The target was an HNH domain-containing protein from Actinomycetes.

Target sequence: MAQLKVESAGKCMYCESFVDDVSYAAVEHVRPKSKFPDQVLEWGNLGIVCTRCNTNKGSYWTDDESLTLINPYQDDVEAHLSFHGPMTMARVGSSRGENTVRKLQFSQRVDLLISRAAQMENLYTLITAWATAEDGSELKELRAEDVRAAIGKGVEYAGVLRAFARRSGFPVTGD

Starting nanobody (VHH), numbered sequentially along the chain: EVQLVESGGGVVQPGGSLRLSCVASRITVRNSYIAWYRQTPGNQRDWLATIFGRWYIEYADSVKGRFTVSRDNAKNTVYLQMNSLRPEDTALYYCRDMLSDYWGQGTLVTVSS

A model of the two together, with the target as the first chain:
Amino acid sequence: MAQLKVESAGKCMYCESFVDDVSYAAVEHVRPKSKFPDQVLEWGNLGIVCTRCNTNKGSYWTDDESLTLINPYQDDVEAHLSFHGPMTMARVGSSRGENTVRKLQFSQRVDLLISRAAQMENLYTLITAWATAEDGSELKELRAEDVRAAIGKGVEYAGVLRAFARRSGFPVTGD
Amino acid sequence: EVQLVESGGGVVQPGGSLRLSCVASRITVRNSYIAWYRQTPGNQRDWLATIFGRWYIEYADSVKGRFTVSRDNAKNTVYLQMNSLRPEDTALYYCRDMLSDYWGQGTLVTVSS
């Protein structure tokens, strides 16, 4: 449990909400234990999931590769999903992306959208401070470090925040 | 069921202004996720602007600085103020509720001399 929380940065694998205590969060089996009992403890089969995503997913599994949920630990997420502001949307032509958005109810979770928008507002303040600093100055680089810290992989809603930073003109690296 | 009705389209000369309205029913615009799109014949709908929640407003680069989205909660209406209009802004304009994926019927804007 503690090692899994460290490796996941304490975030839900699907929506990236922080999970306060791993003992309250579901340990997600990417392949459900009811169908793959010999893989229950494999690290490639484990992820931390918040209560809402776990409830929405249930024990969903399919052998149809065009309908499998996106696994952020293994898949190229950007090939299947994108962000429209705080909203996770399927990319055009991705049946896996569409199924993931619908199954996890990303477009219906207004509280998630409000939480993401609040973090985007905080990031906007940092980006604006960076953008107004003089090009080439030490101050601009210090402010760029603040933006980079705010969009690190371990940050809550990192995917949404990195997409927003890119649209706002901040030079986001692919790492 | 959600309904969105656009209005305010018309014919305007280049450099002119129009204000489009999107009147909502069965939803409250204060809590809604509303976007504006436009479509020219033979092309897909292009996103223009979005308004959601207390703070979030975003514009496509093609209209940033010329178009402004706003809302009036008392009239349950979202507006698109379009300034410095150009012939390439000629299109059918739609509002969309992103939460329900409902589209209005559209209002036609023609920019010509």
């Amino acid at each position: 449990m503690a090692q899994l929380k460290v490796e996941s940065a304490g975030k839900c694998m699907y929506c990236e909400s922080f999970v306060d205590d791993v003992s309250y969060a579901a340990v997600e089996h990417v392949r459900p234990k009811s169908k793959f009992p010999d893989q229950v403890l494999e690290w490639g089969n484990l992820g931390i999931v918040c209560t809402r995503c776990n409830t929405n997913k249930g024990s969903y599994w399919t052998d149809d590769e065009s309908l499998t949920l996106i696994n952020p630990y293994q898949d190229d997420v950007e090939a299947h999903l994108s962000f429209h502001g705080p909203m996770t949307m399927a990319r055009v032509g991705s049946s896996r992306g569409e199924n993931t958005v619908r199954k996890l109810q990303f477009s219906q979770r207004v509280d998630l959208l409000i939480s993401r928008a609040a973090q985007m507002e905080n990031l906007y303040t940092l980006i604006t401070a960076w953008a107004t600093a003089e090009d080439g100055s030490e101050l601009k680089e210090l402010r760029a470090e603040d933006v980079r810290a705010a969009i690190g992989k371990g940050v809550e809603y990192a995917g949404v925040l990195r997409a927003f930073a890119r649209r706002s003109g901040f030079p986001v690296t692919g790492d | 069921e959600v309904q969105l009705v656009e209005s305010g389209g018309g014919v305007v000369q280049p450099g002119g202004s129009l204000r489009l309205s999107c009147v909502a029913s069965r939803i409250t615009v204060r809590n809604s996720y509303i976007a504006w799109y436009r479509q020219t014949p033979g092309n897909q709908r292009d996103w223009l602007a979005t308004i959601f929640g207390r703070w979030y407003i975003e514009y496509a680069d093609s209209v940033k600085g010329r178009f402004t989205v706003s809302r009036d909660n008392a009239k349950n209406t979202v507006y698109l103020q379009m300034n410095s209009l150009r012939p390439e802004d000629t299109a059918l304009y739609y509002c969309r509720d992103m939460l329900s994926d409902y589209w209005g019927q559209g209002t036609l804007v023609t920019v010509s001399s």

All structures and effects on binding described here were predicted by computation, and none was measured at the bench.

The first trial, Glu58Asp, shortened a CDR2 side chain that lay against the target's Arg167 and formed a salt bridge with it. Compared with the starting nanobody, the variant was predicted to be the stronger binder. Asp58 gave up the packing but kept the bridge, and the binder's framework Asp61 now paired with Arg167 too. The shorter acid may have let two carboxylates share the arginine. This became the working design.

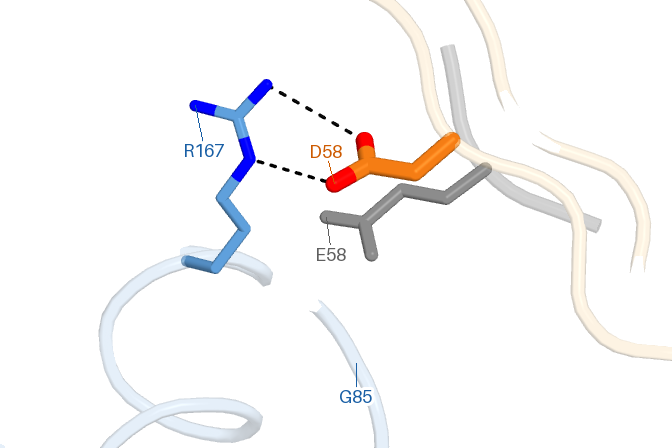
Glu58Asp beside target Gly85 and Arg167, with the old side chain gray, the new one orange and target residues blue. Only one of the repeated predictions is pictured each time, with dashes for its possible hydrogen bonds; the description keeps to bonds found in a majority of the models.

Asp58Ser replaced that bridging carboxylate with a small hydroxyl. It seemed to diminish predicted affinity greatly. No reliable pose emerged, but a neutral serine could not have kept the ion pair with the target's Arg167.

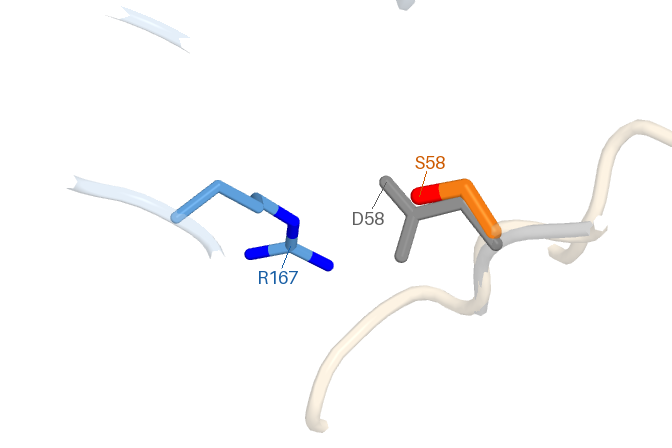
Asp58Ser, overlaid on the earlier pose, near target Arg167.

Asp58Tyr exchanged the same salt bridge for an aromatic ring. Under this substitution, computed affinity fell steeply. The complex could not be modelled with confidence; presumably any stacking on the target's arginine was a poor substitute for the charge.

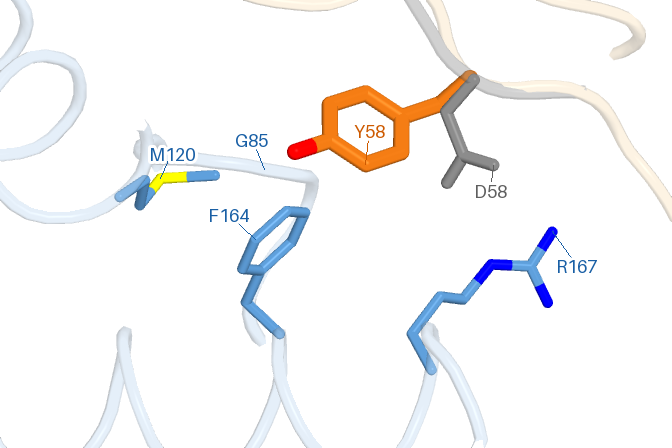
Asp58Tyr, overlaid on the earlier pose, with target Gly85, Met120, Phe164 and Arg167.

Tyr33Lys altered CDR1, where the tyrosine hydrogen-bonded to the backbone of target His84 and rested against His84, Pro86, Met87 and Leu113. With lysine installed, the nanobody was expected to be a far inferior binder. Its placement was uncertain, and I suspect that a charge was costly on this largely nonpolar patch.

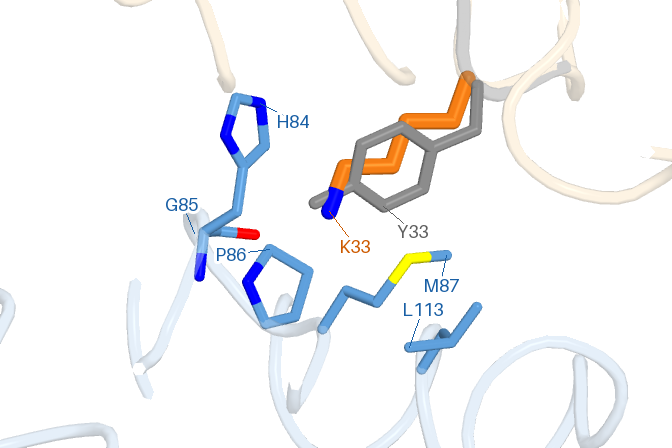
Tyr33Lys, overlaid on the earlier pose, among target His84, Pro86, Met87 and Leu113.

Asp58Tyr/Leu99Asn changed both the acid paired with target Arg167 and a CDR3 leucine touching target Val110. After these substitutions, the nanobody was predicted to bind much more loosely, and it had no dependable pose. Tyr58 had already been very damaging alone, so the effect of Asn99 could not be judged.

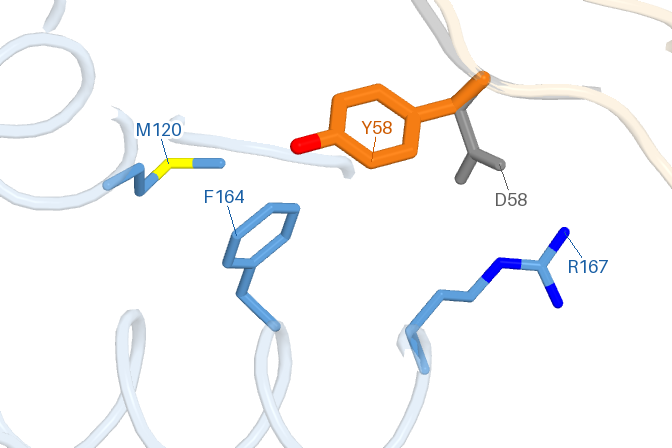
Asp58Tyr, overlaid on the earlier pose, near target Met120, Phe164 and Arg167.

Tyr33Arg/Asp58Lys put positive charges in place of the ring on the target's Pro86 and Met87 and the acid at its Arg167. The computed verdict was a large loss. There was no trustworthy complex to inspect, though Lys58 might have repelled the target's arginine, and Arg33 might have been hard to bury.

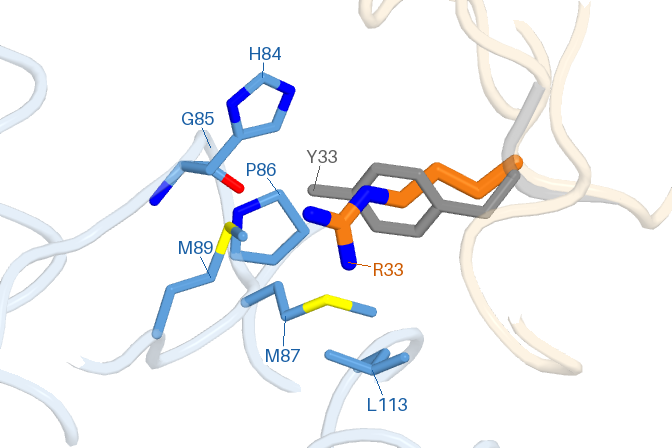
Tyr33Arg, overlaid on the earlier pose, with target His84, Pro86, Met87, Met89 and Leu113.

Trp55Glu removed a CDR2 indole that lay against target Met120, Glu121, Tyr124 and Phe164 and hydrogen-bonded to the backbone of Ala117. Against the working design, this variant was predicted to be much the weaker binder. It could not be placed convincingly, plausibly because a broad hydrophobic contact had given way to an acid beside the target's Glu121.

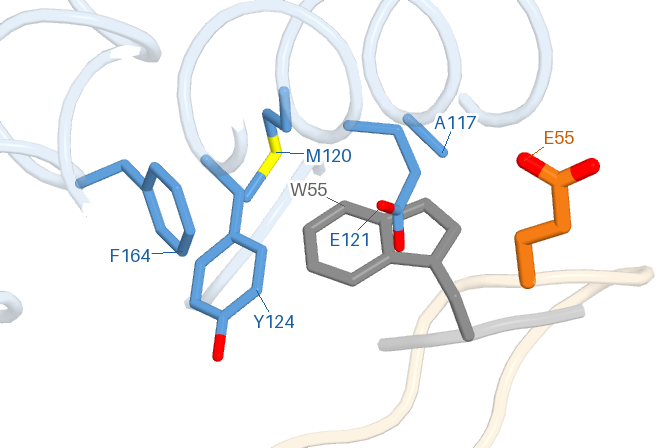
Trp55Glu with target Ala117, Met120, Glu121, Tyr124 and Phe164.

Asp58Ile put a branched hydrocarbon where the aspartate met target Arg167. In the calculations it appeared to weaken affinity severely, leaving the binding mode unresolved. Small polar, aromatic and aliphatic replacements had all fared alike, which pointed to the negative charge as the feature that mattered.

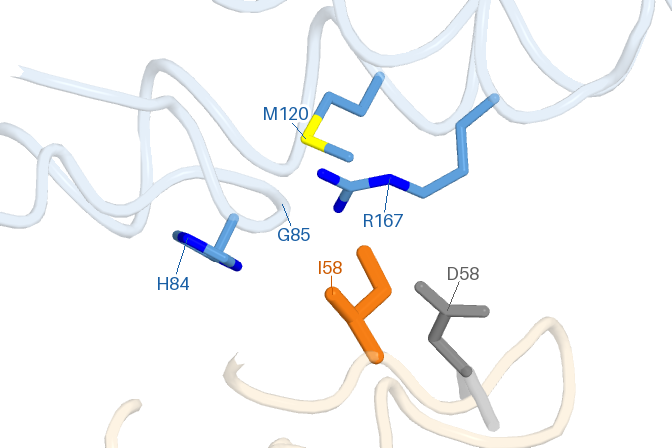
Asp58Ile near target His84, Gly85, Met120 and Arg167.

Tyr33Ser/Tyr59Phe took the ring off the target's His84, Pro86 and Met87, and the hydroxyl off a CDR2 residue whose backbone hydrogen-bonded to target Arg167. Under this pair, predicted affinity dropped sharply, with no credible pose. Phenylalanine could in principle have kept a backbone bond, so lost packing at position 33 seemed the likelier cause, although the two were not separated.

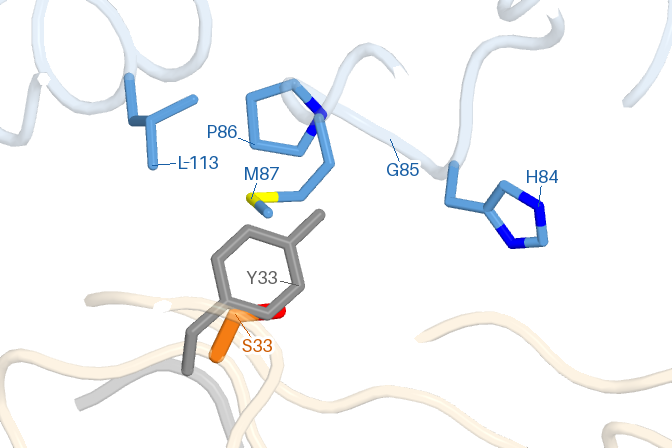
Tyr33Ser facing target His84, Pro86, Met87 and Leu113.

Met98Val shortened a CDR3 side chain nestled against the target's Met87 and Met89. With valine in place, the nanobody was modelled as a far poorer binder. Val98 reached only Met87. The binder's Tyr33 also lost its packing against target His84 and Leu113, and its Trp47 against His84, although its Leu99 picked up Leu113. Methionine's length and flexibility apparently helped seat the neighbouring side chains too.

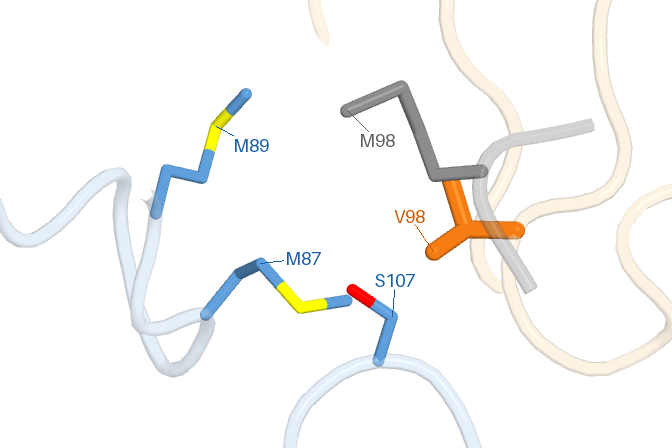
Met98Val beside target Met87, Met89 and Ser107.

Arg54His/Leu99Val changed a CDR2 arginine salt-bridged to target Glu121 and the leucine on target Val110. After this trial, the nanobody was predicted to bind more tightly. His54 both hydrogen-bonded to Glu121 and lay against it, while Val99 touched target Gln108 as well as Val110. A closer fit may have outweighed the lost ion pair, but neither substitution could be credited alone. Both entered the working design, alongside Asp58.

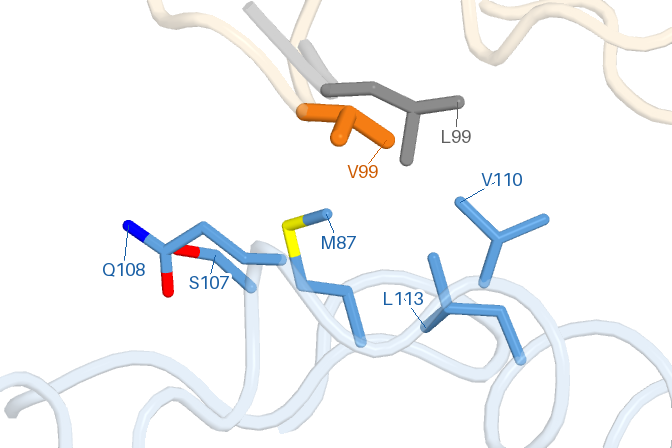
Leu99Val among target Met87, Gln108, Val110 and Leu113.

Met98Phe offered the target's Met87 and Met89 a ring in place of a flexible thioether. The prediction came out as a loss. Phe98 still touched both methionines, so the contacts did not explain the result; perhaps the rigid ring fitted them less comfortably.

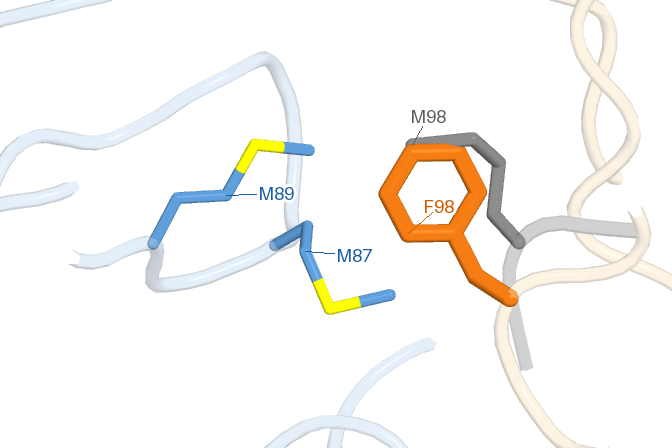
Met98Phe against target Met87 and Met89.

Tyr33Leu replaced the tyrosine, which by now packed against target His84, Pro86 and Met87 and still bonded to the His84 backbone. Relative to the working design, the variant was probably the stronger binder, according to the calculation. Leu33 held on to Pro86 and Met87, and the binder's Met98 gained contact with His84. The hydrogen bond thus appeared dispensable, provided that the side chain supplied nonpolar bulk without a charge, which lysine, arginine and serine could not. Leu33 was carried forward.

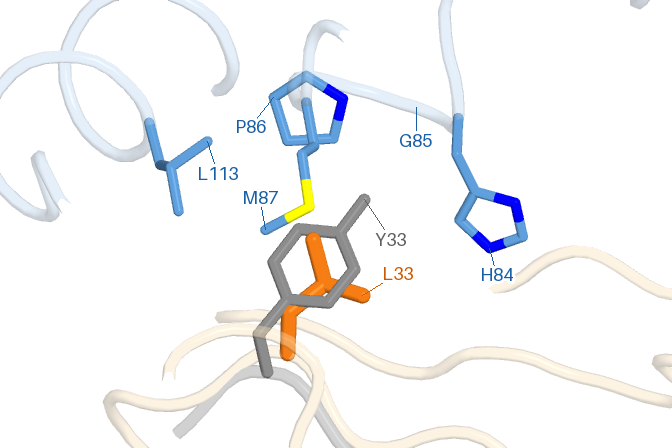
Tyr33Leu with target His84, Pro86, Met87 and Leu113.

Asn31Ser/Phe52Ser changed a CDR1 residue that only grazed target Val110 and a CDR2 ring set among target Pro86, Leu113, Ile114 and Ala117. The pair seemed to cut computed affinity drastically, and no well-defined complex formed. Losing the ring that spanned the target's loop and helix was the more plausible cause, though neither serine was tried alone.

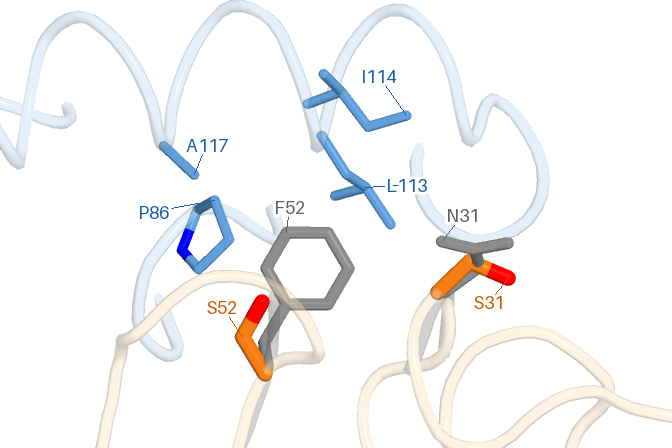
Asn31Ser/Phe52Ser, overlaid on the earlier pose, with target Pro86, Leu113, Ile114 and Ala117.

Val99Leu restored the original residue where valine touched target Val110. Under this reversion, expected affinity went down a long way, and the pose became uncertain. Leucine had been accommodated when the binder still carried Tyr33 and Arg54, so the preference for valine may have depended on its surroundings, perhaps through a seating that now left less room.

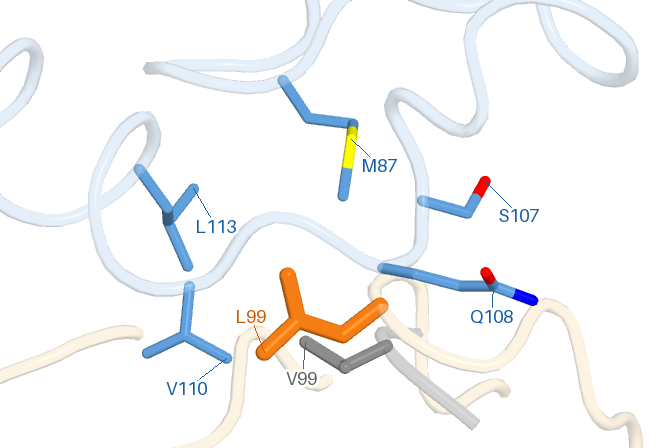
Val99Leu near target Met87, Gln108, Val110 and Leu113.

Leu33Ile moved the branch point of the side chain resting on target Pro86 and Met87. With isoleucine installed, the nanobody was predicted to be a much inferior binder. Ile33 merely brushed Pro86, Met87 and Leu113, while the binder's Phe52 lost target Ile114 and its Tyr56 lost Pro86. Hydrophobicity alone was apparently not enough, and branching next to the backbone may have disturbed the packing around it.

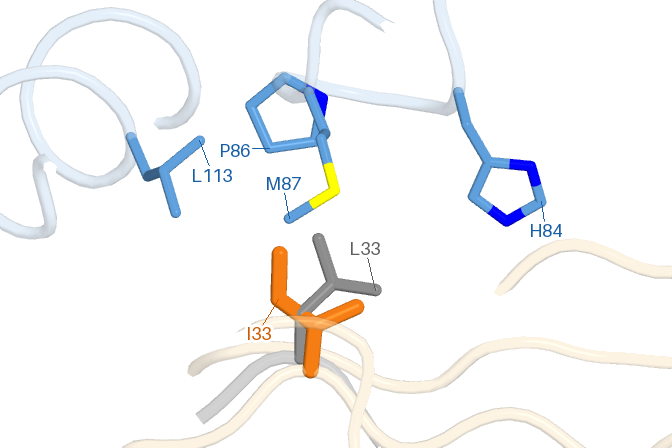
Leu33Ile beside target His84, Pro86, Met87 and Leu113.

Asn31Leu/Arg96Tyr changed two peripheral residues, in CDR1 and CDR3, that made glancing contact with target Val110 and Met89 respectively. Afterwards, the nanobody was expected to bind about as before. Leu31 still only skimmed Val110, and Tyr96 found no consistent partner, suggesting that neither position contributed much. The working design stayed unchanged.

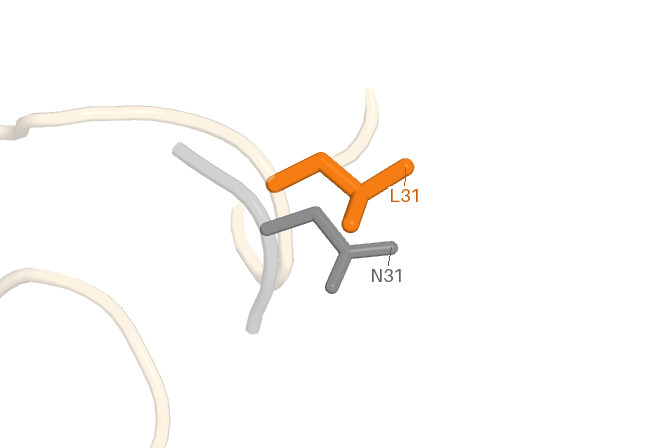
Asn31Leu, with no target residue close enough to be drawn.

Trp55Val put a small hydrophobic residue in place of the indole that covered target Met120, Glu121, Tyr124 and Phe164 and bonded to the Ala117 backbone. The computed result was a heavy loss. Val55 touched only Glu121. The binder's His54 lost both of its interactions with that glutamate and its Leu33 came off target Pro86, though Asp58 gained packing against target Arg167. Since glutamate had also fared badly here, the indole's size and hydrogen bond probably mattered beyond simple hydrophobicity.

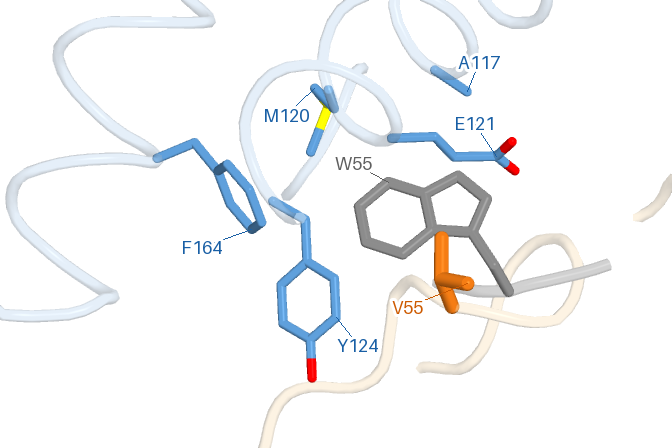
Trp55Val with target Ala117, Met120, Glu121, Tyr124 and Phe164.

The best design overall carried Tyr33Leu/Arg54His/Glu58Asp/Leu99Val. It was predicted to bind far better than the starting nanobody, through a confidently modelled interface.

Final sequence: EVQLVESGGGVVQPGGSLRLSCVASRITVRNSLIAWYRQTPGNQRDWLATIFGHWYIDYADSVKGRFTVSRDNAKNTVYLQMNSLRPEDTALYYCRDMVSDYWGQGTLVTVSS

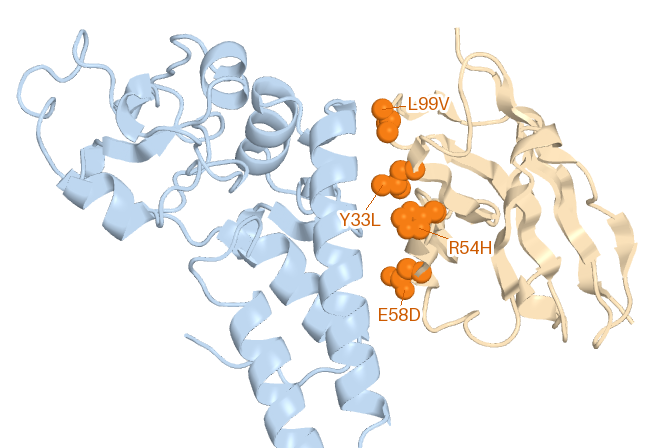
The whole final complex, with the target pale blue, the binder pale orange and the side chains that differ from the start as orange spheres.

For this target, the predictions favored a closely fitted nonpolar surface with a few specific polar partners. CDR2 carried much of it. Trp55 provided a large ring for target Met120, Glu121, Tyr124 and Phe164, and Phe52 linked target Pro86 to the helix bearing Leu113, Ile114 and Ala117. The target's Arg167 was best served by a short acid at binder position 58, supported by Asp61 and the backbone of Tyr59. Histidine at binder position 54 engaged target Glu121, though its own contribution was never isolated. The binder's Trp47 and Thr50 met target His84, and its Tyr56 covered target Gly85, Pro86 and Met120, but these three were never varied.

Around the target's stretch from His84 to Met89, the predictions favored leucine at binder position 33 and a flexible methionine at 98, with valine at 99 against target Val110 in the final setting. Binder positions 31 and 96 tolerated the one change tried. The changes to avoid, by these predictions, were removing the negative charge at 58, shrinking the ring at 55 and probably at 52, putting a charge or a beta branch at 33, and replacing Met98 with either a short branched side chain or a rigid ring.